# Designing a minibinder against a restriction endonuclease subunit

Target sequence: MLKLNFKSYNFKIKIKDNKKFIFDIIRRKYILLTPEEWVRQHCLYHLIEEINIPASLIQVEKTISIGNTKGRFDIVAFNPDSSVYLIVECKAVNVEIDQNVFDQIARYSMNMNNSYLMVTNGISHYFCKIDHKLKRYLFLEQIPNYQEQKL

Starting binder sequence: QLKGPKKKLKKYQDELNELEKGPPSKNPKQRLKIFEASLSLRFLINELEELIKKKKGKDKDDGKKKRDDEIERLFELIHEELEELKKLVKEEQ

The two are predicted to dock like this:
């Protein structure tokens, strides 16, 4: 399998009718293994194991409606109060990440008030903080560790 | 021709579109700076566009002055971000 710029994880993979399927730990089912799905599954483990986002706060390929905004996102992580914390867009490794990917996410971020944005093709990773007061995106080296310091 | 805020917004949208037509920067750090600036500028433009729509449709109360002040503030931010993007694109040369 293609090596990505993520840590290696132990995936459950099975073959059916000459097709590979990968187990998705959030959706709790086997999903057809495509180049994009390979990236998405690595990203899920990264968020859970490296960023420490609780799996119960993560949804995959979910449609979200907030106000007048409606969007389908590859990965969404929520704050404990059900507001959106992080939105992730995953692409296959051979897809160059360009302005169109960011434009799509920026339009949806207007009404979601999410704190962070991530875009990845498994090799290049882009992490952004959204400053809603200044109306700016601030690129980061990594999404900060997810911690609930004020319980 | 568009009048007032809509005309000014259209001008900024057109300027951004022209800046984005150039070839990608060869320098990875410069490319990231240009992405960041362009993304931030589109954020501001989208926010202003929505605010203009909202003002047109619902503005009955004393909120007009507060909304007009925010529109003006967003135009100032758009101008600042556009000038910064122009500098980044010019440095590519």
């Amino acid at each position: 399998m293609l090596k990505l710029n993520f840590k290696s994880y132990n995936f459950k993979i099975k073959i059916k009718d000459n097709k590979k399927f990968i187990f998705d730990i959030i959706r709790r089912k086997y999903i057809l293994l495509t180049p994009e799905e390979w990236v998405r599954q690595h990203c899920l483990y990264h968020l859970i194991e490296e960023i420490n986002i609780p799996a119960s706060l993560i949804q995959v390929e979910k449609t979200i409606s907030i106000g007048n905004t409606k969007g389908r996102f590859d990965i969404v992580a929520f704050n404990p109060d059900s507001s959106v914390y992080l939105i992730v867009e995953c692409k296959a490794v051979n897809v160059e990440i360009d302005q169109n990917v960011f434009d799509q996410i920026a339009r949806y971020s207007m009404n979601m008030n999410n704190s962070y944005l991530m875009v990845t093709n498994g090799i290049s990773h882009y992490f952004c903080k959204i400053d809603h007061k200044l109306k700016r995106y601030l690129f980061l080296e990594q999404i900060p560790n997810y911690q609930e310091q004020k319980l | 021709q568009l009048k007032g805020p809509k005309k000014k917004l259209k001008k900024y949208q057109d300027e951004l579109n022209e800046l984005e037509k150039g070839p990608p920067s060869k320098n990875p750090k410069q490319r990231l700076k240009i992405f960041e600036a362009s993304l931030s500028l589109r954020f501001l433009i989208n926010e202003l566009e929505e605010l203009i729509k909202k003002k047109k449709g619902k503005d009955k109360d004393d909120g007009k002055k507060k909304r007009d002040d925010e529109i003006e503030r967003l135009f100032e931010l758009i101008h600042e971000e556009l000038e910064e993007l122009k500098k980044l694109v010019k440095e590519e040369q």

The target is restriction endonuclease subunit R from a Flavobacteriaceae bacterium, possibly just one domain of it. The site spans a helical face, carrying Q99, F102, D103 and M110, and neighbouring strands, carrying Y126 and the stretch from K135 to F139. The 93-residue binder meets it mainly through helix 2, with helices 1 and 3 at the edges.

All structures and binding effects here, however believable, come from computation and have not been measured. Each step applies one or more swaps to the incumbent, the best design so far.

## Helix 2 and the target's aromatic residues

Step 1 combines L32E, R42N and F43E, and is predicted to diminish binding. In the starting binder, L32 rests on target Y126 and F139, R42 forms a salt bridge with D103, and F43 lies among M110, I130, K135, R136 and Y137. The variant cannot be placed reliably, so its contacts are unknown. Putting carboxylates on largely nonpolar surfaces is a likely cost, though the swaps cannot be separated.

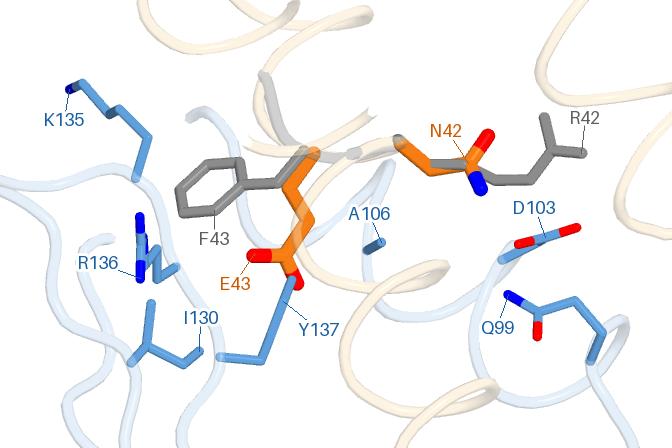
Binder swaps F43E and R42N, overlaid on the earlier pose near D103, I130 and Y137, with old side chains gray, new ones orange and target residues blue. Here and below, any dashes link polar atoms that lie close in one sampled model; the description keeps to bonds found in a majority of the models.

Step 2 pairs L39K with L77E, which is predicted to diminish binding. Binder L39 sits against target F102 and Y137, while L77, on helix 3, makes no lasting contact. Again no dependable pose emerges. Lysine probably suits that aromatic patch poorly, and the glutamate might disturb the binder's own fold. The starting design stays.

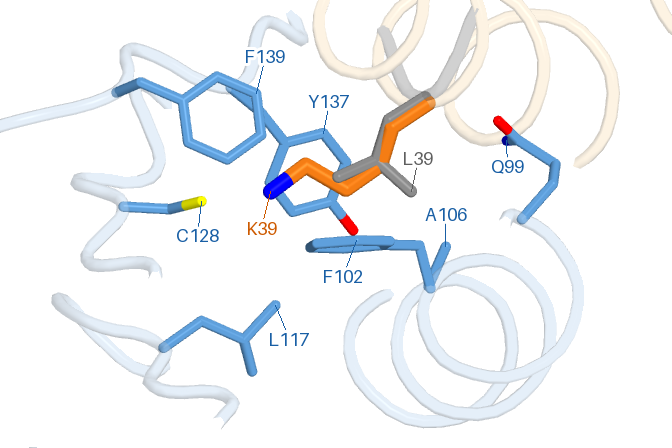
L39K overlaid on the earlier pose, near target F102, A106 and Y137.

In step 3, F35I alone is predicted to boost binding greatly. The binder's phenylalanine touched target D98, F102 and F139; isoleucine keeps both rings and trades D98 for Q99. Binder R31 gains a hydrogen bond to the I97 backbone and E36 settles against Y137 and L138, although F43 leaves R136. The smaller, branched side chain may let the helix seat more snugly. This design becomes the incumbent.

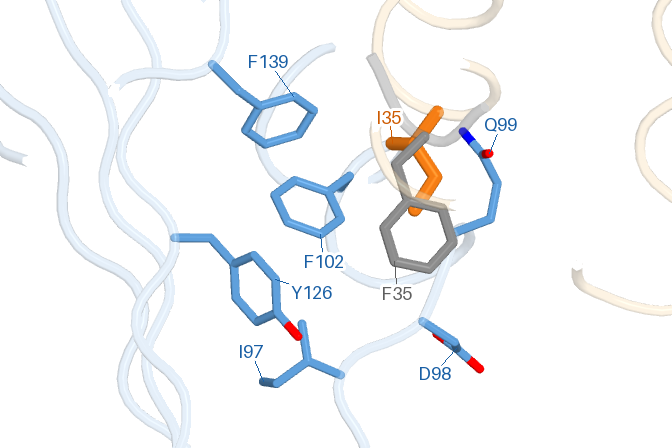
F35I beside target D98, Q99, F102 and F139.

Step 4 brings I35T, E36K and S38N, and is predicted to diminish binding sharply. In the incumbent, I35 contacts target Q99, F102 and F139, E36 lies along Y137 to F139 and hydrogen-bonds to the F139 backbone, and S38 grazes Q99. The variant's position is too uncertain to read. Threonine is branched like isoleucine but smaller and more polar, so weaker nonpolar contact is one possible cause. All three swaps are dropped.

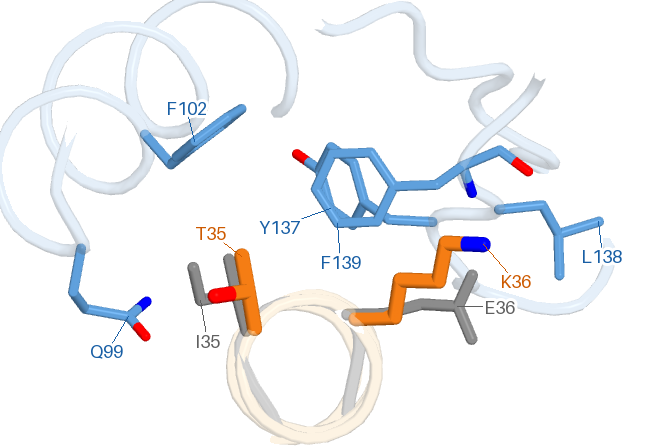
E36K and I35T overlaid on the earlier pose, with target F102, Y137, L138 and F139.

## The target helix and the K135 strand

Together, I34F, R42M and F43L are predicted to boost binding in step 5. Binder F34 reaches target Q99, where I34 had no stable partner. R42 was by now only brushing D103 and M110, whereas methionine lies against both and R107. L43 keeps M110, K135 and Y137 but gives up H132. Binder S38 and N46 gain hydrogen bonds to Q99 and N111, while R31 loses its bond to I97. Fuller coverage of the target helix may explain the gain, and the three swaps are carried forward as a set.

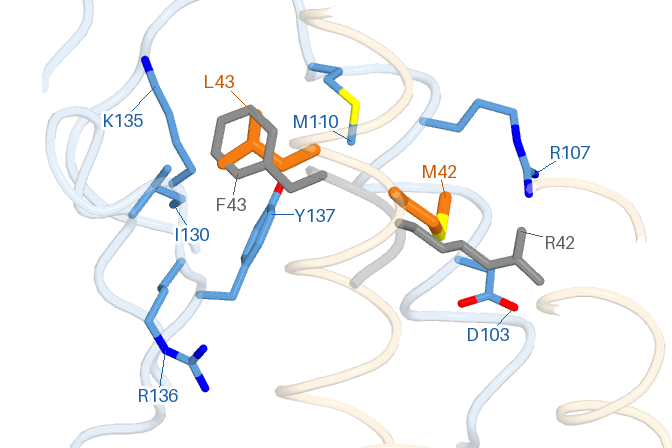
F43L and R42M among target D103, R107, M110, K135 and Y137.

With E20R and L39Y, step 6 is predicted to diminish binding greatly. Binder R20 replaces a like-charge approach to target D103 with a salt bridge. Y39 retains F102 and Y137, adds D103 and A106, and hydrogen-bonds to D103 and its backbone. However, binder F34, I35 and S38 all lose Q99. The bulkier tyrosine may lever the helix away, so attractive new bonds could cost contacts elsewhere. The incumbent stands.

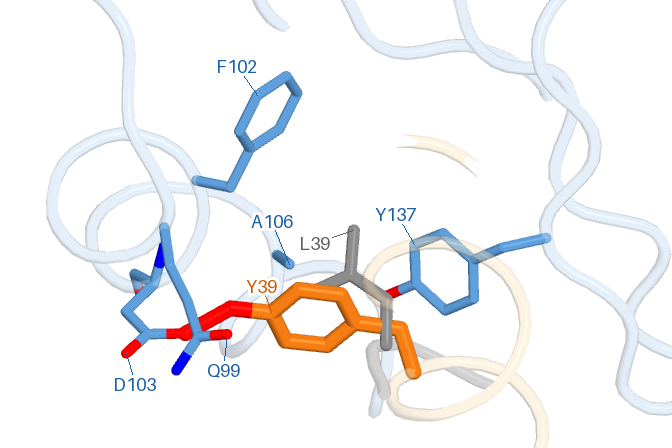
L39Y with target Q99, F102, D103, A106 and Y137.

Step 7 tries S40Q and L44W, and a steep drop in binding is predicted. Binder S40 tucks against target R136 and hydrogen-bonds to the Y137 backbone, and L44 leans on K135. No trustworthy pose is found for the variant. Both replacements are larger, which suggests crowding against the strand, but either could be responsible. Neither is kept.

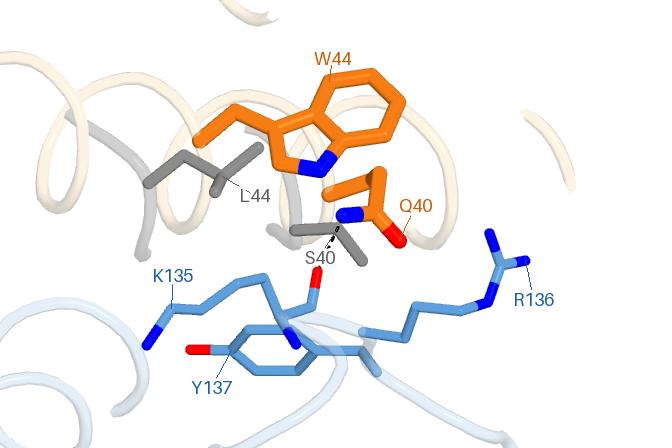
S40Q and L44W next to target K135, R136 and Y137.

N46F and E47S, in step 8, are predicted to boost binding. Binder F46 lies against target M110 and N111, giving up the asparagine's hydrogen bond to N111. S47 still touches K135 but cannot keep the salt bridge, and binder R73 gains a hydrogen bond to the K133 backbone. An aromatic ring is a good partner for methionine and may outweigh the lost polar bonds, though neither swap is tried alone. Both join the incumbent.

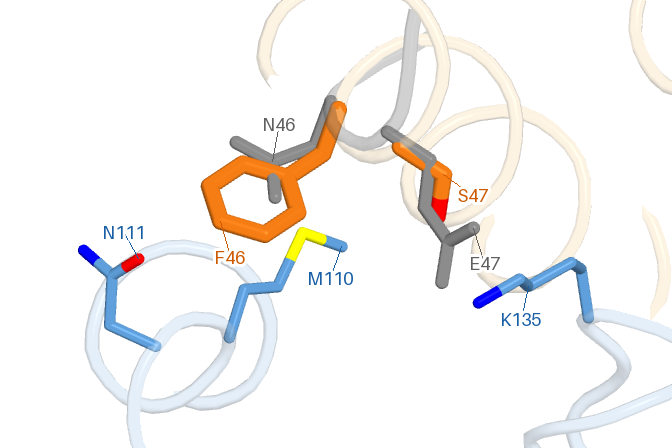
N46F and E47S with target M110, N111 and K135.

Step 9, made of L43D, S47E and E81Y, is predicted to diminish binding severely. Beforehand, binder L43 contacts target K135 and Y137, S47 touches K135, and E81 forms a salt bridge with R136. The variant has no convincing placement. Earlier incumbents tolerated E47, so suspicion falls on the charge at 43, echoing step 1, and on the removal of E81. The swaps are discarded.

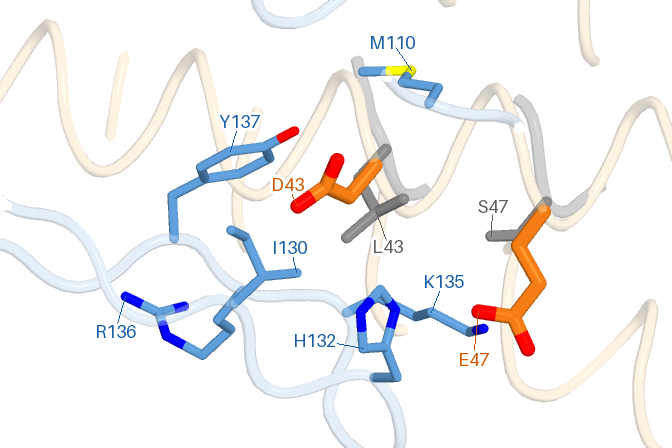
L43D and S47E overlaid on the earlier pose, near target M110, K135 and Y137.

## Helix 1 and the rim of the site

In step 10, E20K with G57K is predicted to leave binding about the same. Binder K20 still touches target Q99 and forms a salt bridge with D103, but now sits near the positive R107. Position 57 has no regular target contact before or after. The electrostatic changes may offset each other, and the incumbent is retained.

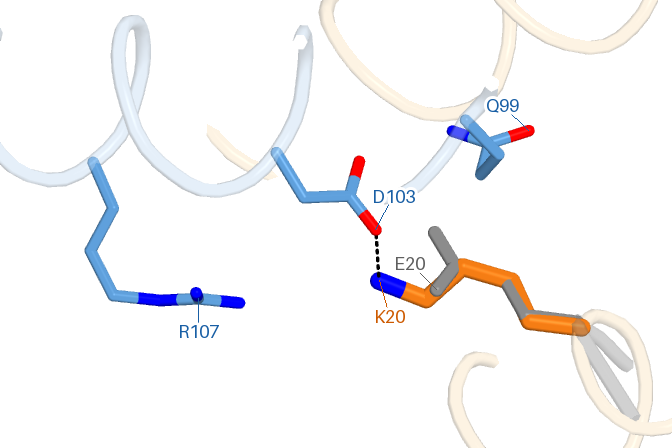
E20K near target Q99, D103 and R107.

Step 11 makes E20D, L32G and S47Q, and is predicted to diminish binding markedly. The shorter binder D20 loses target Q99 yet stays near the like-charged D103. G32 loses Y126 and only skims F139. Q47 adds a hydrogen bond to K135, while binder R73 loses its bond to K133. Removing the leucine is a plausible main cause, since glycine both uncovers the rings and tends to destabilize helices. Nothing is carried forward.

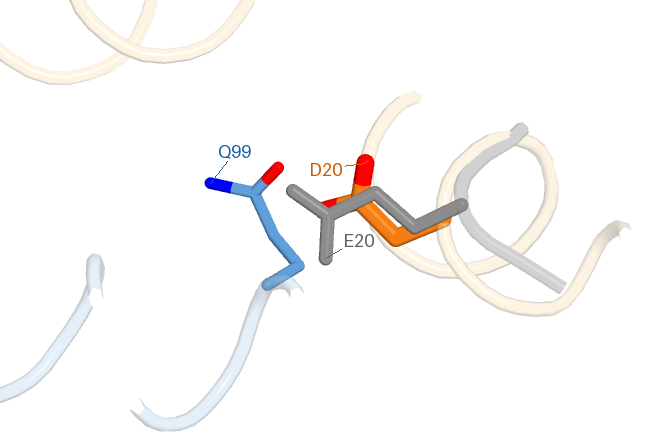
E20D near target Q99, with the old binder overlaid on the new pose.

Binding is predicted to change little in step 12, which combines E20K, L44I and L82M. Binder K20 pairs with target D103, approaches R107 and loses Q99. I44 contacts K135 as leucine did, and position 82 stays out of the interface. Binder S47 gains a hydrogen bond to K135, and L77 now touches that lysine too. The conservative swaps appear tolerated, but the incumbent holds.

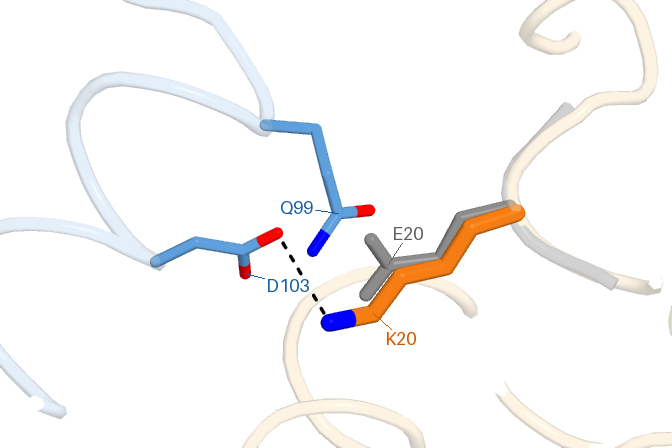
E20K alongside target Q99 and D103.

Step 13 isolates E20K, with no appreciable effect predicted on binding. The binder's lysine forms the salt bridge with target D103 and loses Q99. No close approach to R107 appears here, so that repulsion cannot be the whole explanation. An ion pair at the rim may be worth little because water competes for both charges. E20 stays.

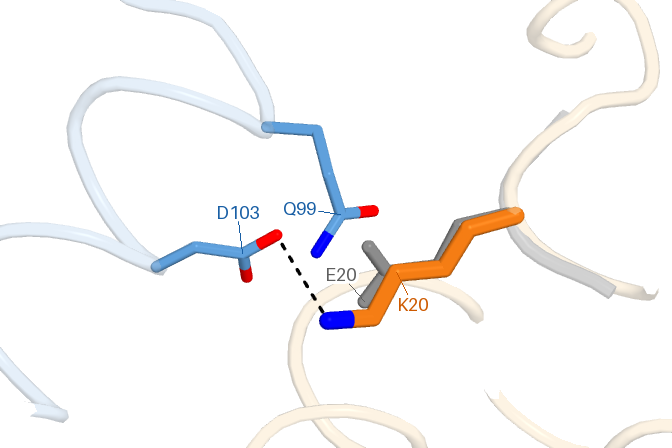
The single swap E20K, with target Q99 and D103.

E36R, in step 14, is predicted to leave binding essentially unchanged. Binder R36 keeps target Y137 and F139, loses L138, and shifts the backbone hydrogen bond from F139 to Y137. It also approaches the like-charged R136. Binder E20 and I35 lose Q99, and S40 loses R136. The contacts do not explain why these losses cost so little. The incumbent keeps E36.

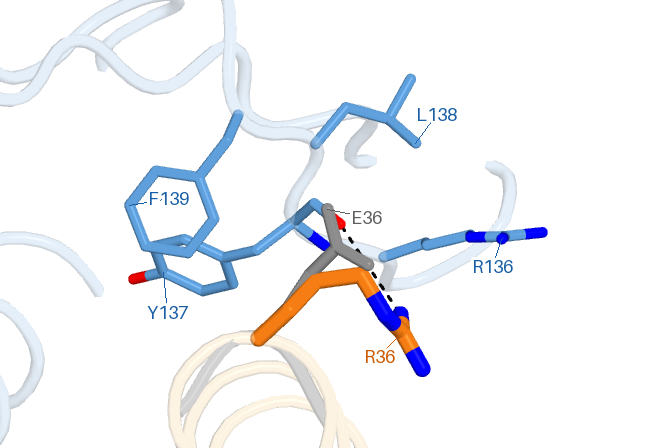
E36R along target R136, Y137, L138 and F139.

Step 15 joins L32K to F46G and is predicted to diminish binding substantially. Binder K32 still lies on target Y126 and F139, but brings a charge to those rings. G46 loses N111 and scarcely reaches M110. Binder F34 also loses Q99, and S40 loses R136. Both ends of helix 2's binding face probably suffer, in unknown proportions, and the variant is set aside.

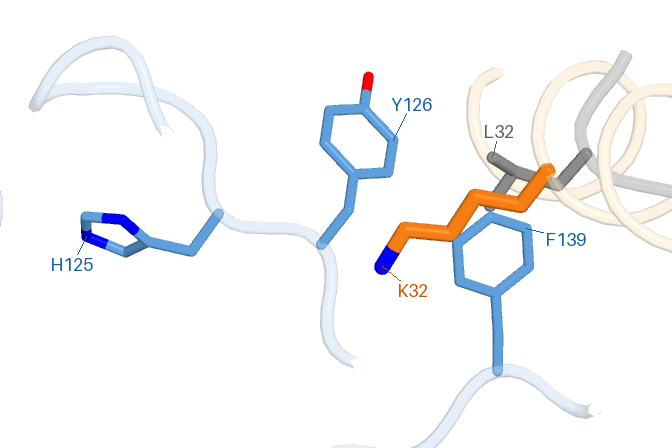
L32K beside target H125, Y126 and F139.

For step 16, E20K, N27D and K64R are predicted to make no real difference to binding. Binder K20 again bridges to target D103, nears R107 and leaves Q99. Position 27, in a loop, and position 64, on helix 3, have no persistent target contact in either form, which fits the flat result. The incumbent remains.

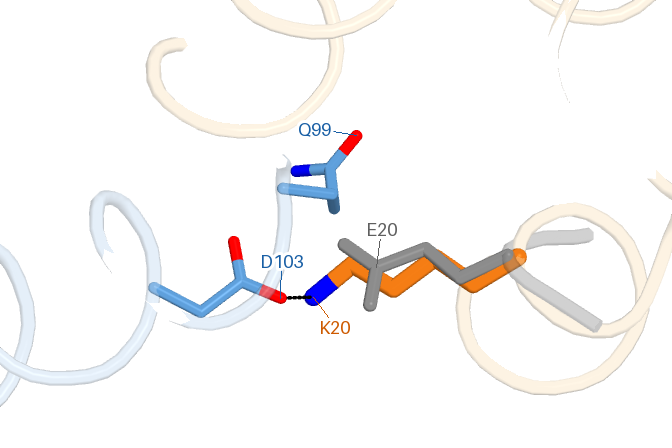
E20K shown with target Q99 and D103.

## What the target asks of a binder

The best design overall is the incumbent from step 8, carrying I34F, F35I, R42M, F43L, N46F and E47S. It is predicted to bind far more strongly than the start, and its interface is modelled with confidence.

Its sequence: QLKGPKKKLKKYQDELNELEKGPPSKNPKQRLKFIEASLSLMLLIFSLEELIKKKKGKDKDDGKKKRDDEIERLFELIHEELEELKKLVKEEQ

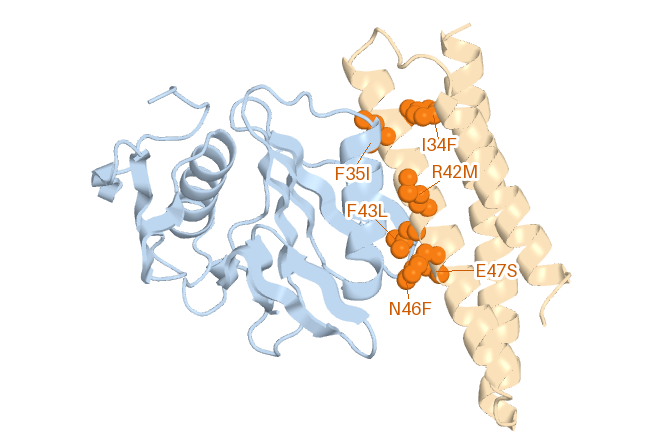
The whole final complex, with the target pale blue, the binder pale orange and side chains that differ from the start as orange spheres.

The predictions favor a mostly nonpolar face on binder helix 2. The clearest preference is isoleucine over phenylalanine at 35, against target F102 and F139. Evidence for the other gains comes from grouped swaps: leucine at 43 by Y137, phenylalanine at 34 by Q99, and methionine at 42 and phenylalanine at 46 over M110. Leucines at binder 32 and 39 cover the target's aromatic rings, and no variant replacing either fares well.

Around that face, the favored design keeps small serines at binder 38, 40 and 47, leucine at 44 (isoleucine seems acceptable), and E81 paired with target R136. Binder position 20 accepts glutamate or lysine, and 36 accepts glutamate or arginine, with little predicted change.

With the caution that these swaps also came in groups, the predictions argue against charges at binder 32, 39 or 43, threonine at 35, glycine at 32 or 46, and extra bulk at 39, 40 or 44. They favor close nonpolar fit over added salt bridges at the rim.